# Shaping a helical minibinder against a Catellatospora dehydratase

A tryptophan near the start of the chain offered the largest ring at this binding site, a mostly helical surface of a putative pterin-4-alpha-carbinolamine dehydratase from Catellatospora. Its partner was an 82-residue, three-helix minibinder. All structures and effects on binding here are computed predictions, plausible perhaps, but never measured.

Target sequence (possibly one domain of the protein): MGAVWKRGRRRDYISDALSQLTGWVHEGDCLKRTLPLDDTEHAMLTEHISVAADTFGVRPHIRRLDGRTQIQLCAGDNGALTSAEIGMAARVEAAYQSLNP

Starting binder: SNEEAIEDFFLALAMATLTARRELKNNKEKFREAERVISKAEKKKARVVKKHKNDEDFEDLIDKLIIDLTKEIKKVIRKLKQ

Predicted structure:
Amino acid sequence: MGAVWKRGRRRDYISDALSQLTGWVHEGDCLKRTLPLDDTEHAMLTEHISVAADTFGVRPHIRRLDGRTQIQLCAGDNGALTSAEIGMAARVEAAYQSLNP
Amino acid sequence: SNEEAIEDFFLALAMATLTARRELKNNKEKFREAERVISKAEKKKARVVKKHKNDEDFEDLIDKLIIDLTKEIKKVIRKLKQ
């Protein structure tokens, strides 16, 4: 066992990641992000999210409202956000940065 | 367990991505370099899962990918500063 990362530290890493997701609102068991995107940017982000969703095994809920795109990542029935949701949110932010540096 | 190692990998990906976003936001070329490092780590993880999921050293293989990812991201950031 030569790993630097230990499973007992997972909660600390999750807390650190959440603190860096400053544009995300944590409401109940969901993370929500609203982005001001035009139709082209919305389509590009949605496509990127679809590809990333396969990687993390989660499916975000995406809505288009009045020039805004809302992305919602909710914990499953067990009630806790997991590393998969956190990873997905981080990927959304990277994709957004690539669209709008 | 193997599942816990995979969860740790996803978290390491998240941390690498957020670090790159924070540190490289003003350097598109270096940010794209970091994204390539992250993508390569994802491909390596997929191969380990496919070929080694029943091996007793699976967790160690995943942990090595985490360590390598972290080191590579730090290298991208350090080159920018120098």

Helix 1 of the binder made most of the contacts, running from the target's W5 and R10 to its E93 and Q97. Each variant carried two swaps in the binder and was built on, and compared with, the best design so far, initially the starting one.

## The contact face of helix 1

L11→M with L18→M gave a much poorer predicted binder. Both leucines lay in helix 1, L11 against the target's W5, R10, Y13 and I14, and L18 against its A17, Q20, L21 and A90. The variant could not be placed reliably on the target. Methionine is also hydrophobic, but longer and more flexible, so one or both sites may have depended on leucine's shape.

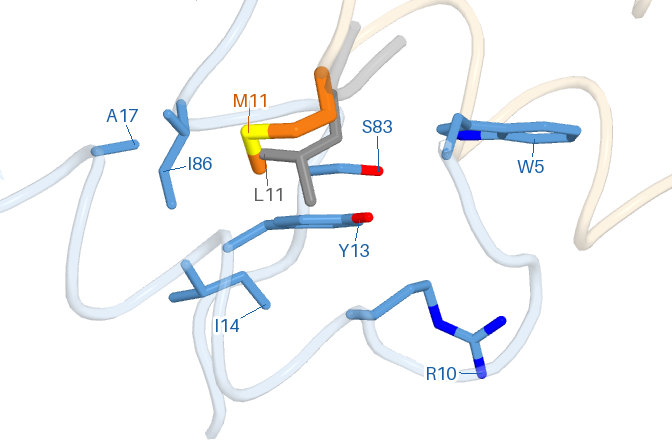
L11→M near target W5, R10, Y13 and I14, with the old side chain in gray, the new one in orange and target residues in blue. These views use one predicted model apiece and draw its polar contacts as dashes; the text counts only contacts that most of the models share.

Pairing M15→Y with R22→Y in helix 1 made a poorer predicted binder. M15 had rested on target D16 and A17, whereas the tyrosine reached W5, Y13 and D16, hydrogen bonding to D16 and the Y13 backbone. Binder Y22, however, found no lasting replacement for the arginine's hydrogen bond to target Q20, and binder L18 left Q20 too. Those losses may have outweighed the new bonds.

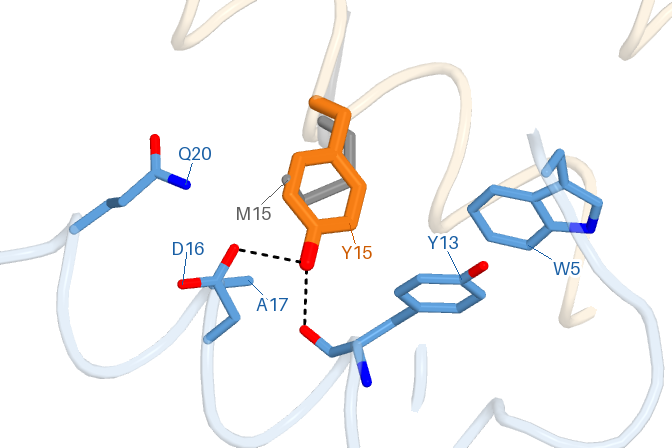
M15→Y beside target W5, Y13, D16, A17 and Q20.

With A5→Q and F10→N, both in helix 1, the variant was about as good a predicted binder as before, and the starting design stayed in place. Position 5 went from grazing target R7 to having no consistent partner. F10 had covered target F56, S83 and A84, while asparagine kept only F56, suggesting that the aromatic ring was dispensable.

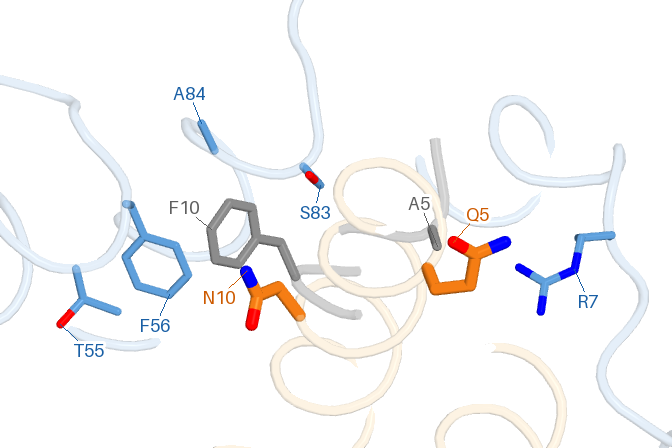
F10→N and A5→Q with target R7, F56, S83 and A84.

The variant carrying L11→K and R21→Q was a poorer predicted binder. It settled in a shifted position, with the lysine against the target's I14 and L18. Binder R21, far along helix 1, had formed a salt bridge with target E93, which neutral glutamine could not do. A charge in the largely hydrophobic seat of L11 may have driven the shift.

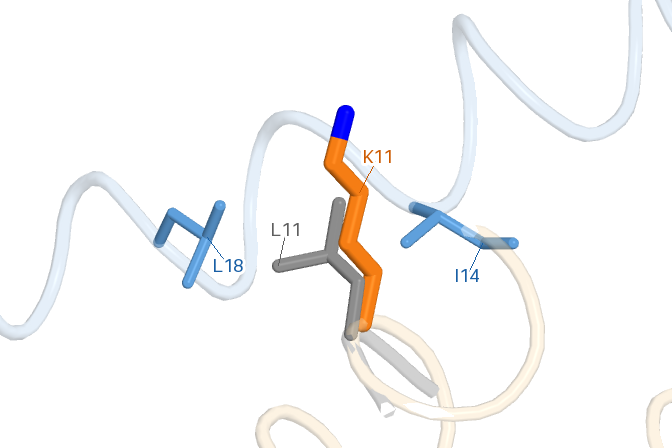
L11→K by target I14 and L18, with the old binder laid onto the new pose.

F10→R and R21→V produced a much better predicted binder. The new arginine lay against target S83. Valine gave up the salt bridge and nestled against target E93 and A94, while binder L18 reached E93 and binder K25 gained a backbone hydrogen bond to Q97. A compact side chain may have let this end of the helix sit closer, though neither swap was tested alone. This became the best design so far.

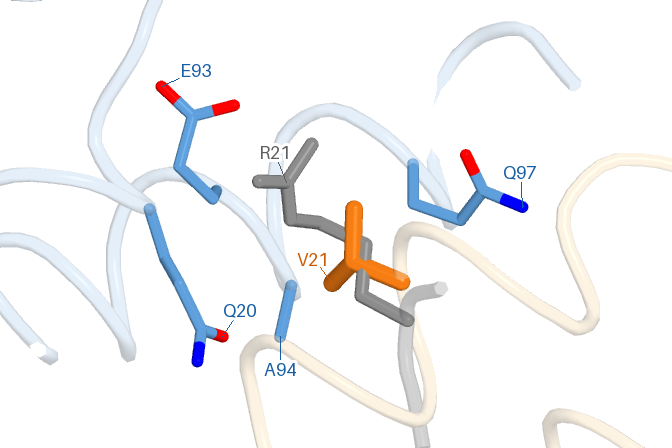
R21→V among target Q20, E93, A94 and Q97.

Adding M15→L and L24→G yielded a better predicted binder, and both swaps were carried forward. L15 kept the contacts with target D16 and A17 and added Y13. At the end of helix 1, L24 had only brushed target Q97. Now the backbones of both G24 and V21 hydrogen bonded to it, in place of the bond from K25. Glycine, with no side chain and unusual backbone freedom, may have eased that arrangement.

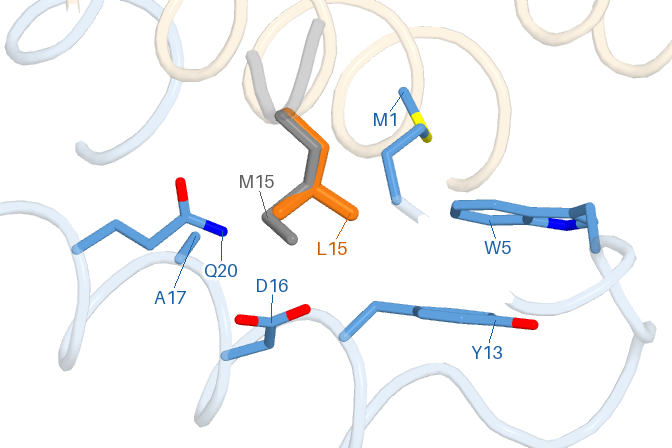
M15→L near target W5, Y13, D16 and A17.

## Close approaches to the target's last helix

V21→I and G24→A together made a poorer predicted binder. Isoleucine still touched target E93 and A94 and extended to Q97, but both backbone hydrogen bonds to Q97 disappeared. Each swap added just one carbon, which hinted at little spare room.

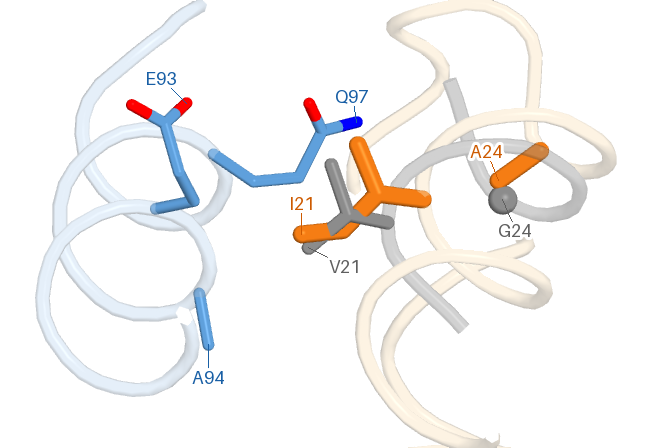
V21→I and G24→A facing target E93, A94 and Q97.

After E7→A and A14→G in helix 1, the design was a poorer predicted binder. It shifted on the target, and position 7, formerly just within reach of target R10 and S83, met A84. Binder A14 had sat against target I86, a contact that glycine lost. Removing the methyl group may have left a gap and loosened the helix, since glycine forms helices poorly.

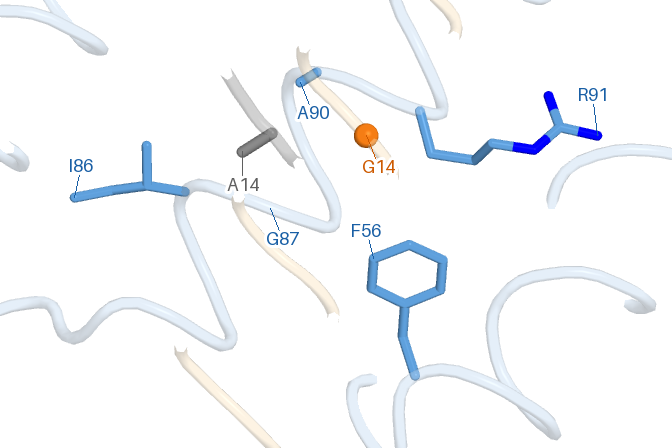
A14→G near target F56, I86, G87, A90 and R91.

A much poorer predicted binder came from G24→P with K28→R. In helix 2, arginine lay against target P101 just as lysine had. The backbone hydrogen bonds from binder positions 21 and 24 to target Q97 were lost, making proline the likelier cause, as its ring restricts the very backbone that glycine leaves free.

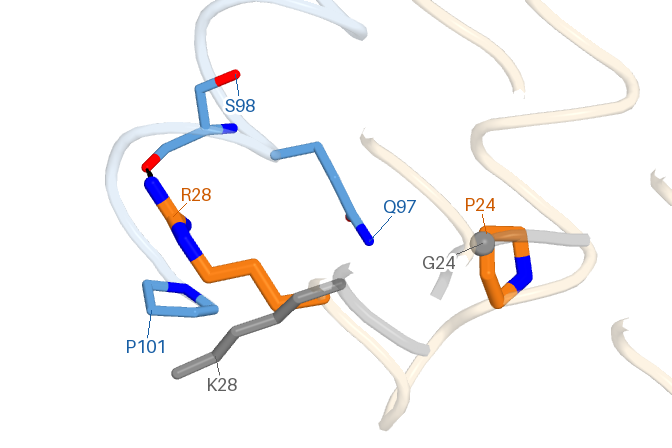
G24→P and K28→R alongside target Q97, S98 and P101.

## The surface around target Y13 and I14

L11→F, combined with E42→K, gave a much poorer predicted binder. No dependable binding position emerged. In the best design so far, L11 fitted among target R10, I14, S83 and I86, where a rigid ring may have been too bulky. E42, in helix 2, formed a salt bridge with target R91, which a lysine would be expected to repel.

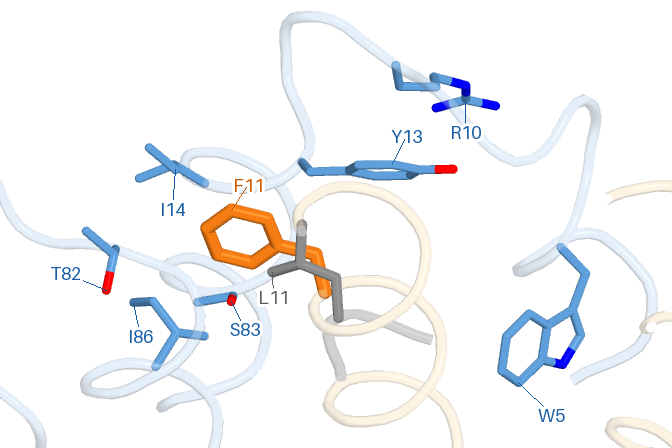
L11→F among target W5, R10, Y13, I14, S83 and I86.

The swaps A5→T and L15→G left a poorer predicted binder. Threonine found no stable contact, but alanine had contributed little there. Glycine gave up the leucine's contacts with target Y13, D16 and A17 and only skimmed Q20. That uncovered patch, perhaps with a less stable helix, was the more plausible cost.

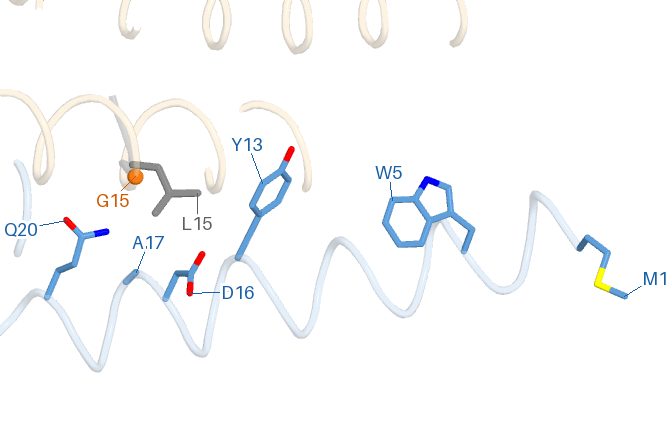
L15→G opposite target Y13, D16, A17 and Q20.

With E7→D and L11→I, the result was a much poorer predicted binder. Aspartate gained a hydrogen bond to target S83, and isoleucine kept R10, I14 and S83 while trading I86 for Y13. Farther away, binder V21 lost its backbone bond to target Q97. These modest changes did not explain so large a drop, although both new residues favor helices less than the ones they replaced.

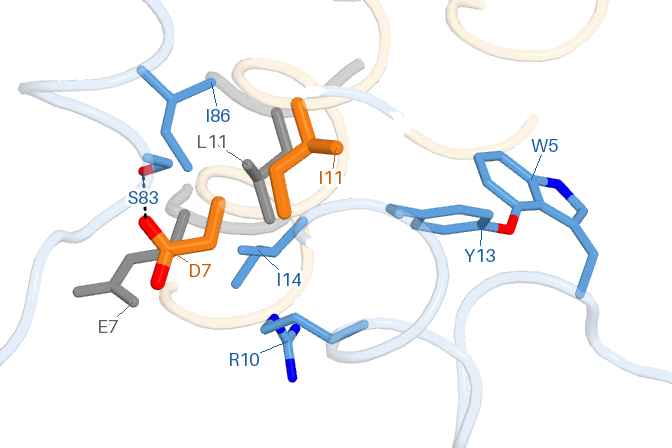
L11→I and E7→D near target R10, Y13, I14, S83 and I86.

## Helix 2 and the two ends of the site

F31→L with E42→K was a much poorer predicted binder. F31, in helix 2, had spread its ring over target A94 and Q97, and the charge reversal again removed the acidic partner of target R91. The complex could not be modelled with confidence. Both variants containing K42 behaved this way, which cast suspicion on the lysine.

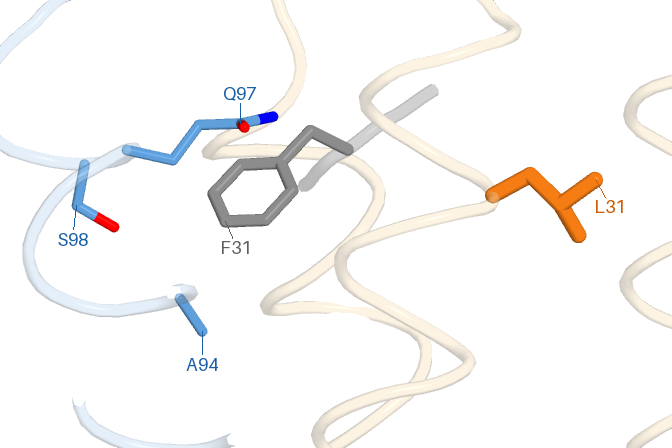
F31→L by target A94, Q97 and S98, with the variant laid onto the earlier design's pose.

Introducing E4→Y and L13→Q in helix 1 made a much poorer predicted binder. Its placement on the target was uncertain. E4 had lain against target R10 and hydrogen bonded to it through the backbone, so losing an acid beside that arginine may have mattered. L13 had no persistent target contact, and any effect of the glutamine may have been on the binder's own fold.

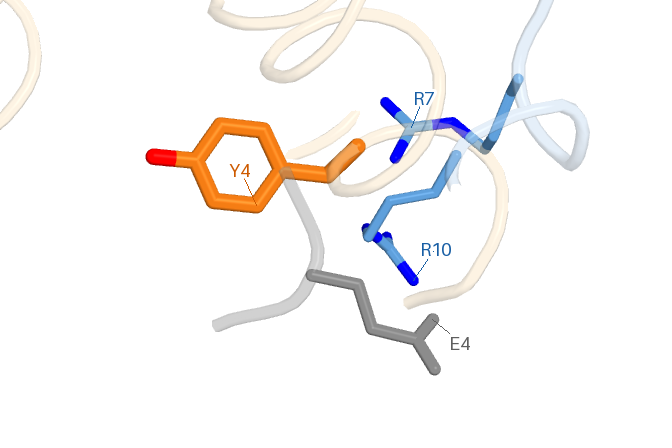
E4→Y near target R7 and R10, with the variant laid onto the earlier design's pose.

V21→A and G24→L resulted in a much poorer predicted binder. Both backbone hydrogen bonds to target Q97 survived, so they neither required glycine nor sufficed on their own. Alanine lost the valine's contacts with target E93 and A94, and binder K28 and R10 came away from target P101 and S83, respectively. Position 21 may have been underfilled.

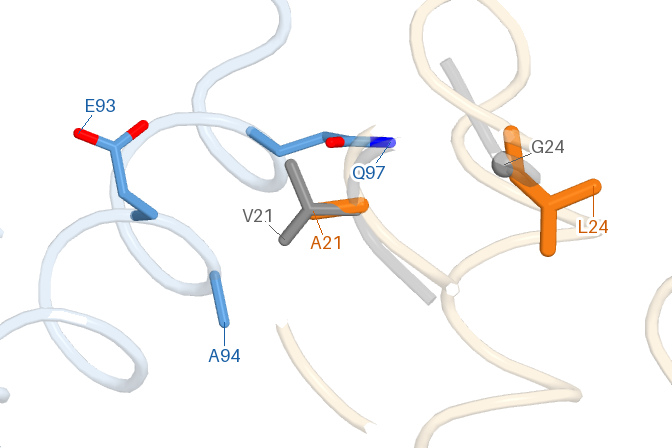
V21→A and G24→L with target E93, A94 and Q97.

When F31→L was paired with K74→F, the variant was a poorer predicted binder. Leucine kept target Q97 but lost A94. In helix 3, K74 had lightly touched target M1 and G2, and phenylalanine found no regular partner. The binder shifted, and its D8 and A12 left target W5. Because L31 still allowed a defined complex here, it probably did not account alone for the earlier loss of one.

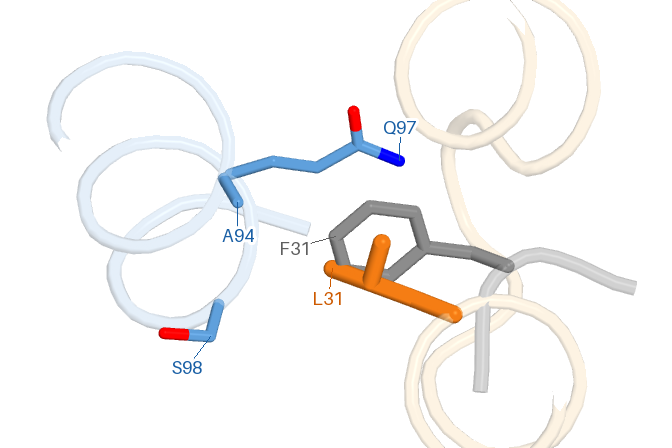
F31→L next to target A94, Q97 and S98.

R10→Q and V21→R in the binder gave a much poorer predicted binder. Glutamine touched target F56 and hydrogen bonded to S83. The restored R21 regained its salt bridge with target E93, but it also came close to the like charge of target R33 and lacked the valine's A94 contact and backbone bond to Q97. The salt bridge apparently could not offset these costs.

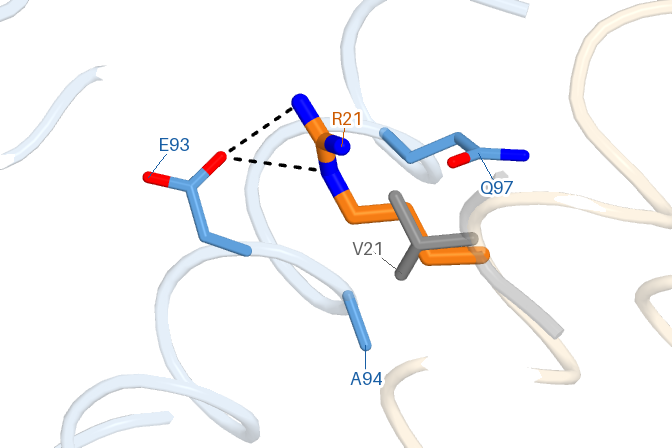
V21→R facing target E93, A94 and Q97.

A poorer predicted binder followed from E4→P and T70→R. Proline kept the backbone hydrogen bond to target R10 but no longer nestled against it. In helix 3, T70 had rested on target M1, whereas arginine made only glancing contact with W5 and Y13. Binder V21 also lost its bond to target Q97. Either swap could have weakened the modelled hold on the target's N-terminal region.

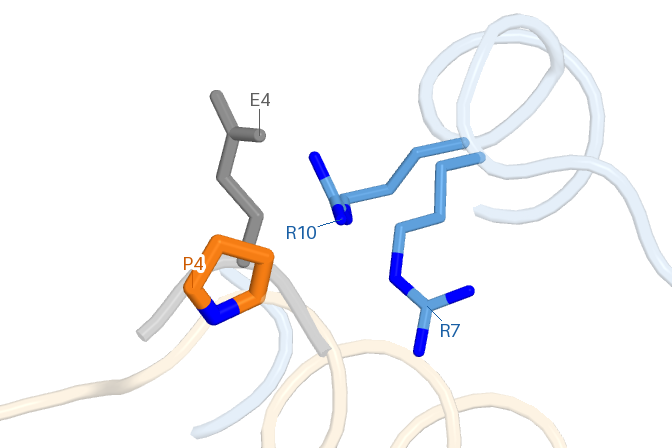
E4→P beside target R7 and R10.

Combining V21→A with E35→M made a poorer predicted binder. In helix 2, methionine settled against target A94, which glutamate had scarcely reached. Alanine, however, only grazed target E93 and Q97 and lost the backbone hydrogen bond, and binder L18 left target Q20. The new hydrophobic contact seemed unable to stand in for valine.

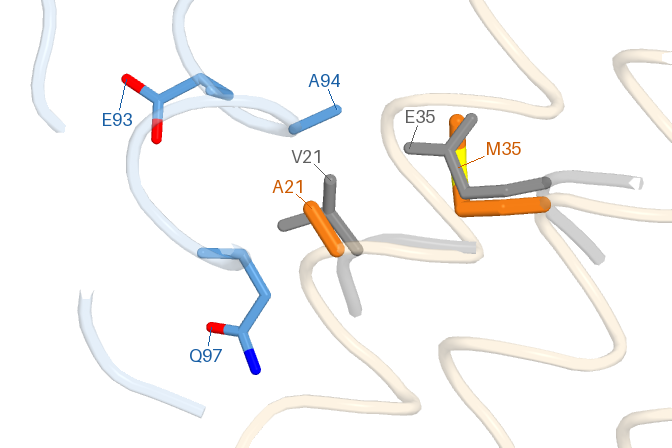
V21→A and E35→M around target E93, A94 and Q97.

## The interface as a whole

The best design overall carried F10→R, M15→L, R21→V and L24→G. It was a much better predicted binder than the starting design, with a confidently modelled interface.

Final binder: SNEEAIEDFRLALALATLTAVREGKNNKEKFREAERVISKAEKKKARVVKKHKNDEDFEDLIDKLIIDLTKEIKKVIRKLKQ

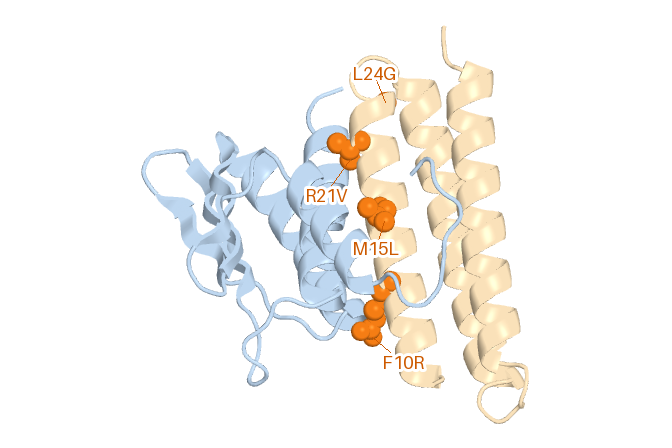
The final complex, with the target in pale blue, the binder in pale orange and the side chains that differ from the start as orange spheres.

Because the swaps came in pairs, the preference at any one position remained an inference. Along helix 1, the predictions favored a closely fitted hydrophobic face: L11 among target R10, I14, S83 and I86, A14 against I86, L15 over Y13, D16 and A17, and L18 against A17, Q20, L21 and A90. Every variant that replaced L11 was a poorer predicted binder, even with isoleucine or methionine. Binder position 10 did not seem to need a ring, and arginine was retained there.

Near target E93, A94 and Q97, the predictions favored small residues: valine at binder position 21 and glycine at 24, with backbone hydrogen bonds to Q97 and the ring of F31 alongside. Around the edges, they favored keeping acids opposite the target's arginines, with E4 and D8 at R10, D63 at R7 and E42 at R91. Target W5 stayed covered by binder D8, A12 and I66.

The changes to avoid, on these predictions, were glycine in the middle of helix 1, proline or added bulk at position 24, anything larger or smaller than valine at position 21, and a positive charge facing target R91.